The target was a 3'-5' exonuclease from Pantoea, possibly a single domain of the full protein. Its site was a largely helical surface, with exposed hydrophobic side chains bordered by charged and polar ones.

Target sequence: MINQRNHIMIRVTALDSRPSAAIAAIAAVAFNPETGAIADQMYCPVDIESSQREGGTIGASAFKYWLRQSAESRSELLSDVSLELREALARLNLFVLRQGEFSNCPVWFKNLDNDAPIIYSAMAAAGIAPAWQYAHAHRASTLLEFIPVVVHGGCITICDRTSQNLLNDALHQSQLITSAWRALSAMSAAYLRSVPDHLVSVERP

Starting 80-residue minibinder: MKTPAEEFVAVMDFSFSRSKLLSERERKKKLKKLEDMLPRLSPEEEEELDRLIDMYLAEKNGKGELSDSQLDFFESMFGA

A model of the two together, with the target as the first chain:
């Protein structure tokens, strides 16, 4: 029996490079890496002031990044329709819980030394526990370093009226993970077929 | 004699400290100047700039209503 769980890709717009960074937006994508299907997505612009009230910091990296962006992208940063940080984090947790009965969904971050610590720090400050287990959090860049893939055509851009570059990056990352996951699964299956059954060992969790 | 990074932060400070007095046209001129300066910095100058901006923002945070100041700074520099 195979439990076909969706995986979740999480991306954050952060205003500092430190884990204490103020959060300006959260995006998440629920996807099946075996089929490539996108099951659901969310985009939550976050009120920067509410992030700062929870201890969020703003640093040089954010200033330089936004200086390089177009005026249109900058206006997204200061969206009128932003959520309080606590509400955005609660929505992220609900999004994760909708993908499975026991919050067993694998969760992916682009890397584990940026977006992940920022989300964890913000949740701790808000007194909110993540809806996923730390043991199920994965680093996309590690997978892609071992299984480098090229995604032709890229992710489908959500229509221009959303103008959500963070969500498009999360969708693109999910496609890269899917391609690498399928390649790795195929290589593993081929290897196991080449090894006598008595020599195959599987470590149980 | 100011380094390029020090000159950059001086333009930032002028824009922030006078944000309510600057016209929209003047603010856009200062923002354009910063945009033009950034790609001309060497990697070493960019590292210095990172330190100087972080020190600048930390100093502003320490002088009053910290969180409001940082958001007001962003709106003053990047507001539509």
């Amino acid at each position: 029996m195979i439990n076909q769980r969706n995986h979740i890709m999480i991306r954050v717009t952060a205003l500092d490079s430190r884990p204490s960074a103020a959060i300006a937006a959260i995006a998440a994508v629920a996807f099946n890496p075996e089929t490539g299907a996108i099951a659901d997505q969310m985009y939550c612009p976050v009120d920067i002031e509410s992030s700062q009230r929870e201890g969020g910091t703003i640093g040089a990296s954010a200033f330089k990044y936004w200086l390089r962006q177009s005026a249109e992208s900058r206006s997204e940063l200061l969206s009128d329709v932003s959520l309080e940080l606590r509400e955005a984090l609660a929505r992220l947790n609900l999004f994760v819980l909708r993908q499975g009965e026991f919050s067993n969904c694998p969760v992916w971050f682009k890397n584990l030394d940026n977006d992940a610590p920022i989300i964890y720090s913000a949740m701790a400050a808000a007194g909110i526990a993540p809806a996923w287990q730390y043991a199920h959090a994965h680093r996309a860049s590690t997978l892609l370093e071992f299984i480098p893939v090229v995604v032709h055509g890229g992710c489908i851009t959500i229509c221009d009226r959303t103008s959500q570059n963070l969500l498009n990056d999360a969708l693109h990352q999910s496609q890269l993970i899917t391609s690498a996951w399928r390649a790795l699964s195929a290589m593993s299956a081929a290897y196991l077929r080449s090894v006598p059954d008595h020599l195959v060992s599987v470590e149980r969790p | 004699m100011k380094t390029p990074a020090e000159e950059f932060v001086a333009v930032m400070d002028f824009s922030f400290s006078r944000s309510k007095l600057l016209s929209e046209r003047e603010r856009k001129k200062k923002l354009k100047k910063l945009e033009d300066m950034l790609p001309r910095l060497s990697p070493e100058e960019e590292e210095e700039l990172d330190r100087l901006i972080d020190m600048y923002l930390a100093e502003k945070n320490g002088k009053g209503e910290l969180s409001d100041s940082q958001l007001d700074f962003f709106e003053s520099m990047f507001g539509a």

All structures and effects reported here came from computational prediction, not from measurement. Every mutation was made in the binder, on the best version so far, called the working design.

## Step 1: E46W + Q70M

E46 formed salt bridges with target K64 and R68, while Q70 hydrogen-bonded to target Q52 and lay against I58. The pair was predicted to weaken binding and was dropped. No reliable pose emerged. Losing either set of polar interactions could have been responsible.

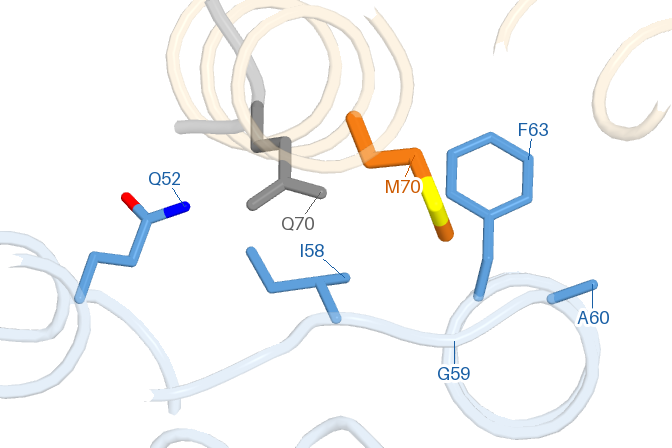
Q70M beside target Q52, I58, G59, A60 and F63, with the old side chain gray, the new one orange and target residues blue. Here and below, any dashes link polar atoms that lie close in one sampled model; the discussion ignores those that don't recur across predictions.

## Step 2: D54E + F73R

D54 hydrogen-bonded to the backbone of target A60, and F73 rested on target F63. Predicted binding weakened, so neither mutation was kept. The variant could not be placed with confidence. A longer acid may have missed the backbone, or arginine may have suited the aromatic patch poorly.

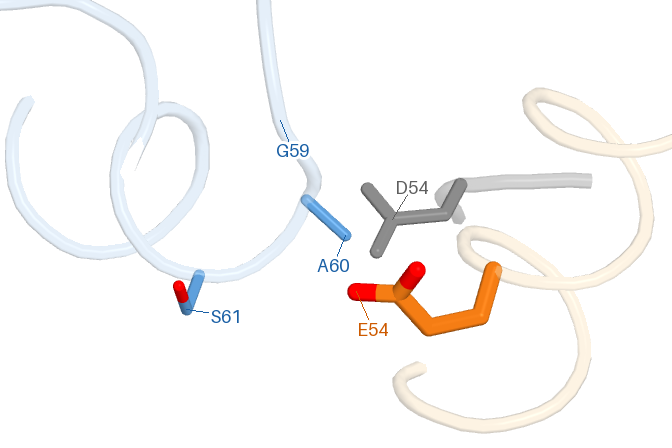
D54E with target G59, A60 and S61.

## Step 3: L34A + D50H + F78A

L34 touched target L67, and D50 met target A60 and paired with K64. F78 contacted target F63, W66, L67 and R74. Together the mutations were predicted to weaken binding greatly and were discarded. The pose was uncertain, but removing hydrophobic bulk and a complementary charge at once was a plausible cause.

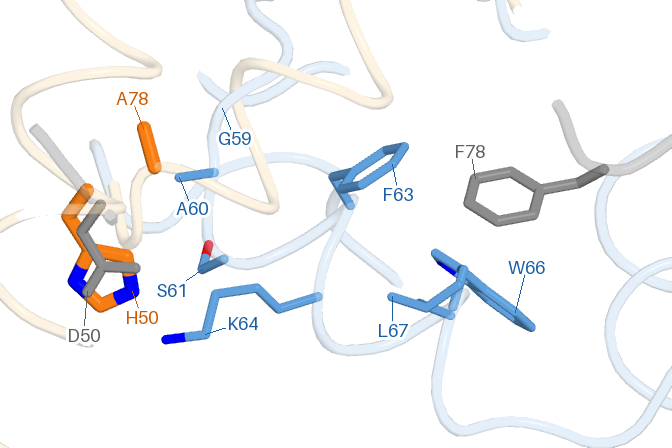
F78A and D50H, overlaid on the earlier pose, with target G59, A60, S61, F63, K64, W66 and L67.

## Step 4: L57I

L57, in helix 3, lay against target G59. Isoleucine was predicted to weaken binding, and leucine stayed. No dependable pose was found. Branching closer to the backbone may have fitted poorly against the surface that glycine leaves open.

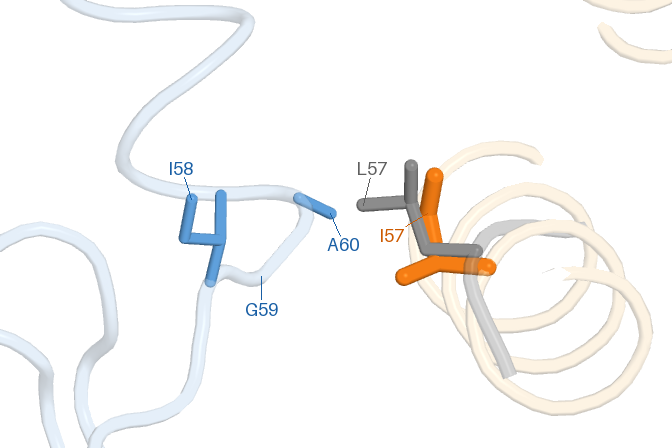
L57I, overlaid on the earlier pose, with target I58, G59 and A60.

## Step 5: E65K

Loop residue E65 had no persistent target contact. The charge reversal was predicted to strengthen binding and entered the working design.

K65 only grazed target Q52, but its neighbors engaged. Binder G64 formed a backbone-to-backbone hydrogen bond with target I58, while L66 made a backbone hydrogen bond to target Q52 and touched I58. Binder L31 lost target L67, and F78 lost target R74. Lysine probably helped indirectly, by settling the loop against the target.

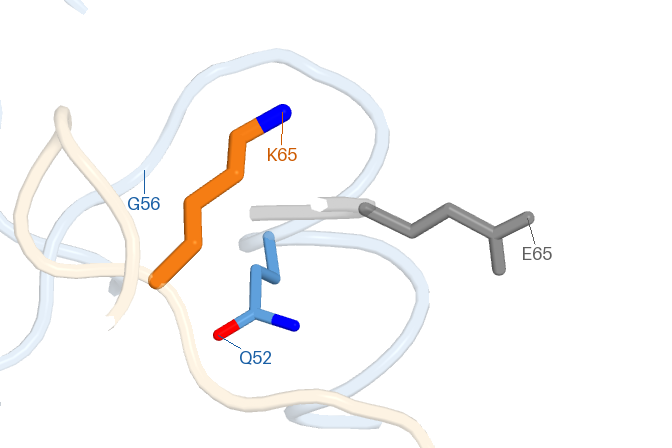
E65K with target Q52 and G56, the old binder overlaid on the new pose.

## Step 6: E35Q + L57F

E35, in helix 2, formed a salt bridge with target R74, and L57 still met target G59. This combination was predicted to strengthen binding, and both mutations were carried forward.

Q35 lay against target L67 and hydrogen-bonded to its backbone, while F57 reached target I58 and F63. Binder F78 regained target R74, though G64 lost its bond to target I58. An aromatic ring may have covered the hydrophobic patch better than leucine or isoleucine, but its contribution could not be separated from the glutamine's.

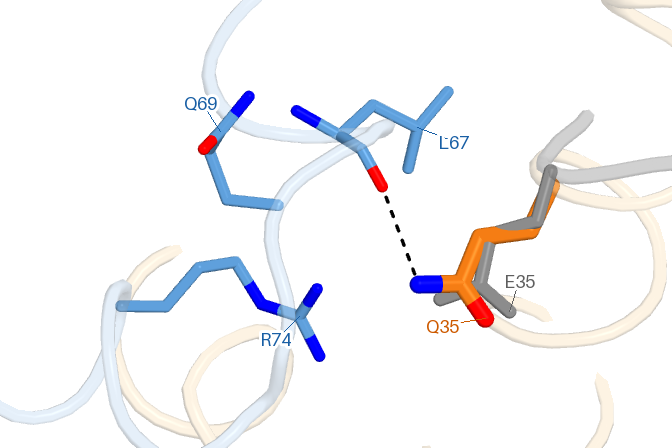
E35Q with target L67, Q69 and R74.

## Step 7: L38W

L38, in helix 2, sat against target K64 and R68. A large weakening of binding was predicted, and leucine was retained. With no trustworthy pose to inspect, crowding by the bulky indole remained only a likely explanation.

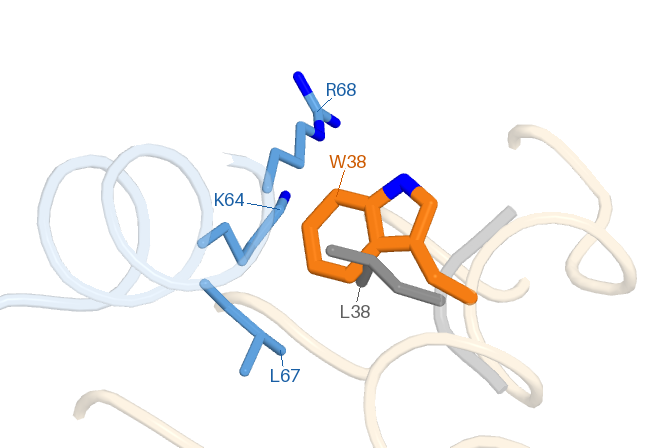
L38W with target K64, L67 and R68.

## Step 8: K63R

Loop residue K63 made no lasting contact with the target. Arginine left predicted binding essentially unchanged and was not adopted. It found no steady partner either, consistent with swapping similar charges away from the interface.

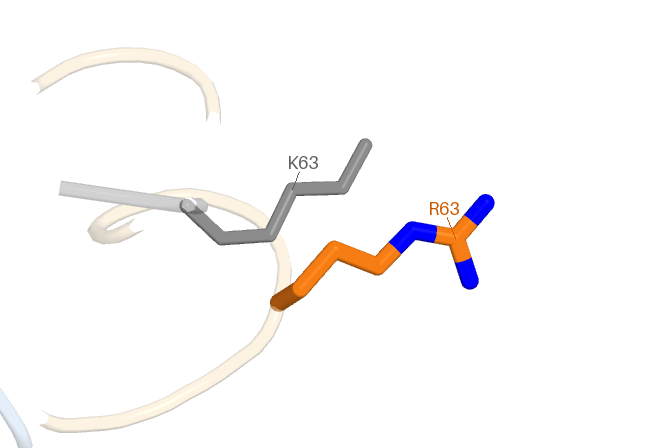
K63R, the old binder overlaid on the new pose, with no target residue close enough to draw.

## Step 9: L38F + K65R + E75K

L38 touched target K64 and R68, K65 brushed target Q52 and R53, and E75 rested on target L78. The trio was predicted to weaken binding and was set aside.

F38 added target L67, R65 lay against target Q52, and K75 kept target L78. Elsewhere, binder F74 gained target L15, while L66 stopped packing against target Q52 and M77 lost target L67. An oversized residue at 38 would fit step 7, though no single mutation could be blamed.

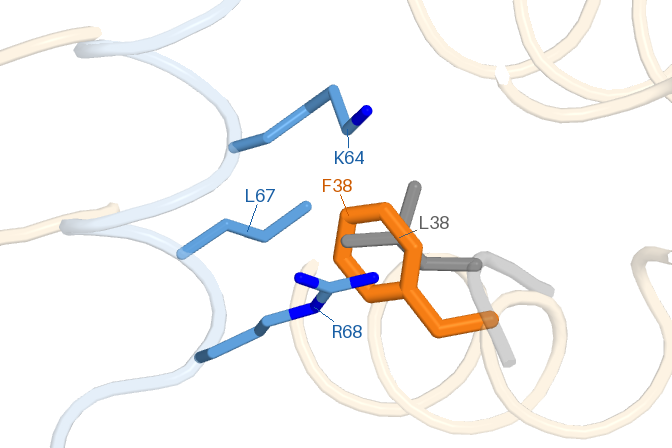
L38F with target K64, L67 and R68.

## Step 10: E7K + A58E + G79E

E7 in helix 1 and A58 in helix 3 had no steady target partners, and G79 just skimmed target L78. These mutations were predicted to strengthen binding greatly, and all joined the working design.

None of the new side chains gained a contact, yet the interface shifted. Binder D54 formed a salt bridge with target K64, I53 also met K64, and L38 moved from K64 to target L67. Binder F8 lost target F63, and L34 lost target L67. A better seating of helix 3 may have helped, but the contacts did not reveal which mutation caused it.

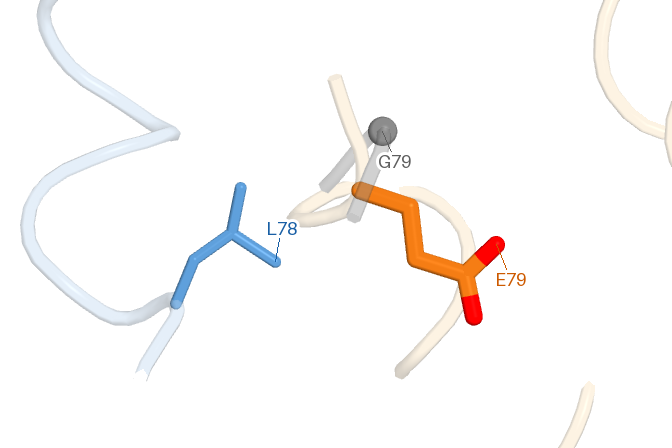
G79E with target L78, the old binder overlaid on the new pose.

## Step 11: M12V + E75M

M12 touched target F63. E75, in helix 4, lay against target I48, near the like charge of D47. Predicted binding became much weaker, and the pair was rejected.

V12 and M75 kept the F63 and I48 contacts, respectively. Binder L34 regained target L67, while F78 lost target I48. These modest shifts did not clearly explain so large an effect.

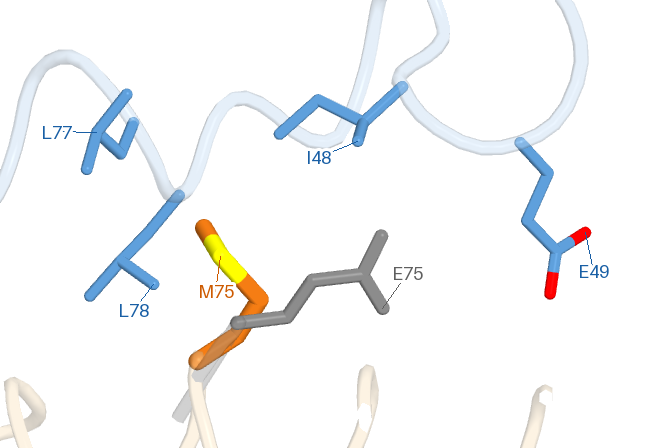
E75M with target I48, E49, L77 and L78.

## Step 12: F78Y

F78 nestled among target I48, W66, R74 and L77. Adding a hydroxyl was predicted to weaken binding sharply, so phenylalanine remained. The pose became unreliable. This mostly hydrophobic pocket may have offered the hydroxyl neither room nor a hydrogen-bond partner.

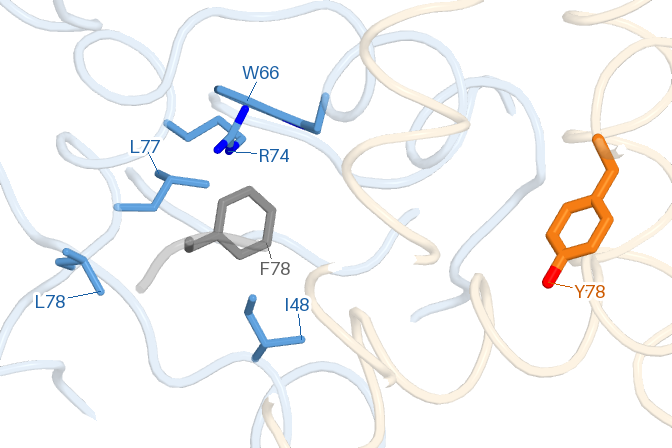
F78Y, overlaid on the earlier pose, with target I48, W66, R74, L77 and L78.

## Step 13: K65Y

K65 now lay against target Q52. Tyrosine was predicted to weaken binding substantially and was not kept.

Y65 touched target Q52 and G55, and the contacts lost in step 10 returned. However, binder I53 and D54 let go of target K64, and F57 left target A60. The extra local contact apparently came at the expense of helix 3.

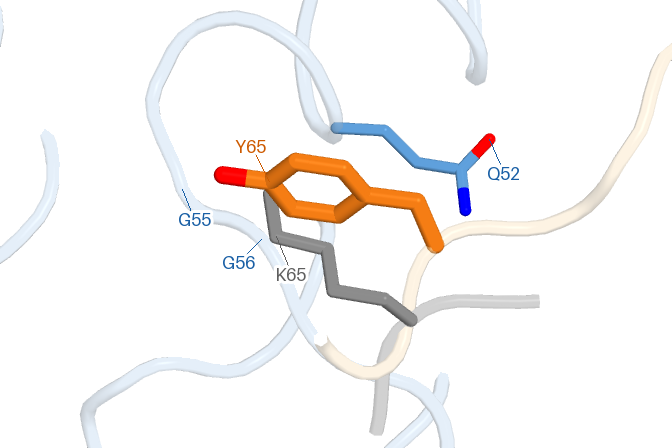
K65Y with target Q52, G55 and G56.

## Step 14: K63R

In the current working design, K63 lightly touched target R18 and T57. This time arginine was predicted to strengthen binding, and it was adopted.

R63 itself still only brushed those residues, but backbone hydrogen bonds appeared from binder G62 to target R18 and from binder D50 to target K64. The contrast with step 8 suggested that the effect depended on the loop already lying near the target.

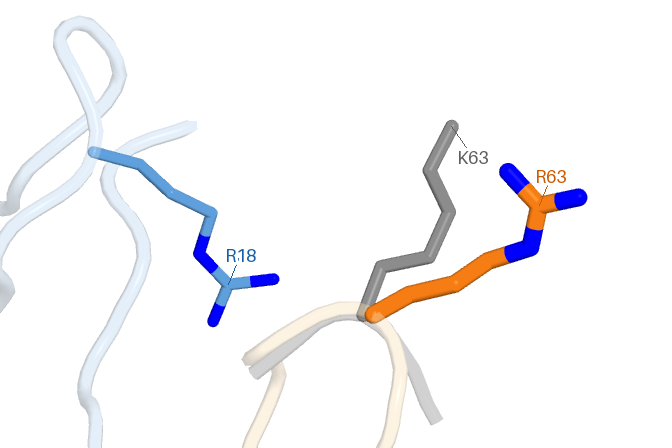
K63R with target R18.

## Step 15: K65Q

K65 again rested on target Q52. With glutamine, the prediction was much weaker binding, and lysine stayed.

Q65 hydrogen-bonded to the backbones of target Q52, G55 and G56. As with tyrosine, the contacts lost in step 10 returned, while binder D54 lost its salt bridge to target K64 and F57 lost target A60. Binder D50's backbone bond to K64 also disappeared. Both neutral replacements seemed to anchor the loop in a way that displaced helix 3.

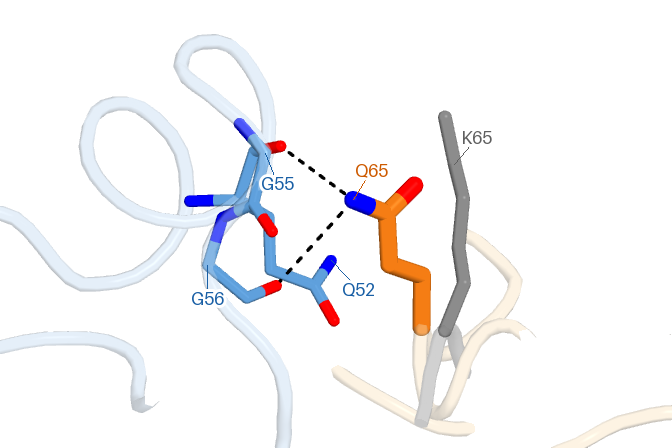
K65Q with target Q52, G55 and G56.

## The design and its site

The best design came from step 14 and carried E7K + E35Q + L57F + A58E + K63R + E65K + G79E. It had a confidently modelled interface and was predicted to bind far more strongly than the start.

Final sequence: MKTPAEKFVAVMDFSFSRSKLLSERERKKKLKKLQDMLPRLSPEEEEELDRLIDMYFEEKNGRGKLSDSQLDFFESMFEA

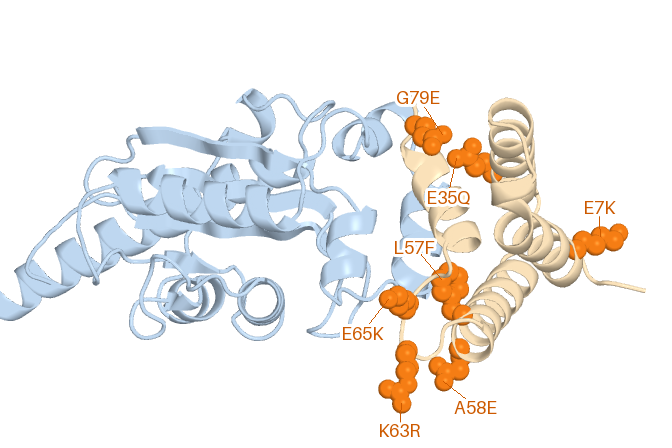
The final complex, with the target pale blue, the binder pale orange and side chains differing from the start as orange spheres.

The predictions favored hydrophobic cover over target F63, supplied by binder M12, F16, F57, F74 and M77, and phenylalanine at binder 78 for the pocket of target I48, W66, R74 and L77. Target L67 accommodated binder L38 and a hydrogen bond from Q35. Among polar features, they favored an acid at binder 54 facing target K64, and a loop carrying R63 and K65 whose backbone bonded to target R18, Q52 and I58.

The predictions disfavored tryptophan at binder 38, isoleucine at 57, tyrosine at 78, and glutamate, tyrosine or glutamine at 65. Added local contacts were not favored when helix 3 lost its hold on target K64.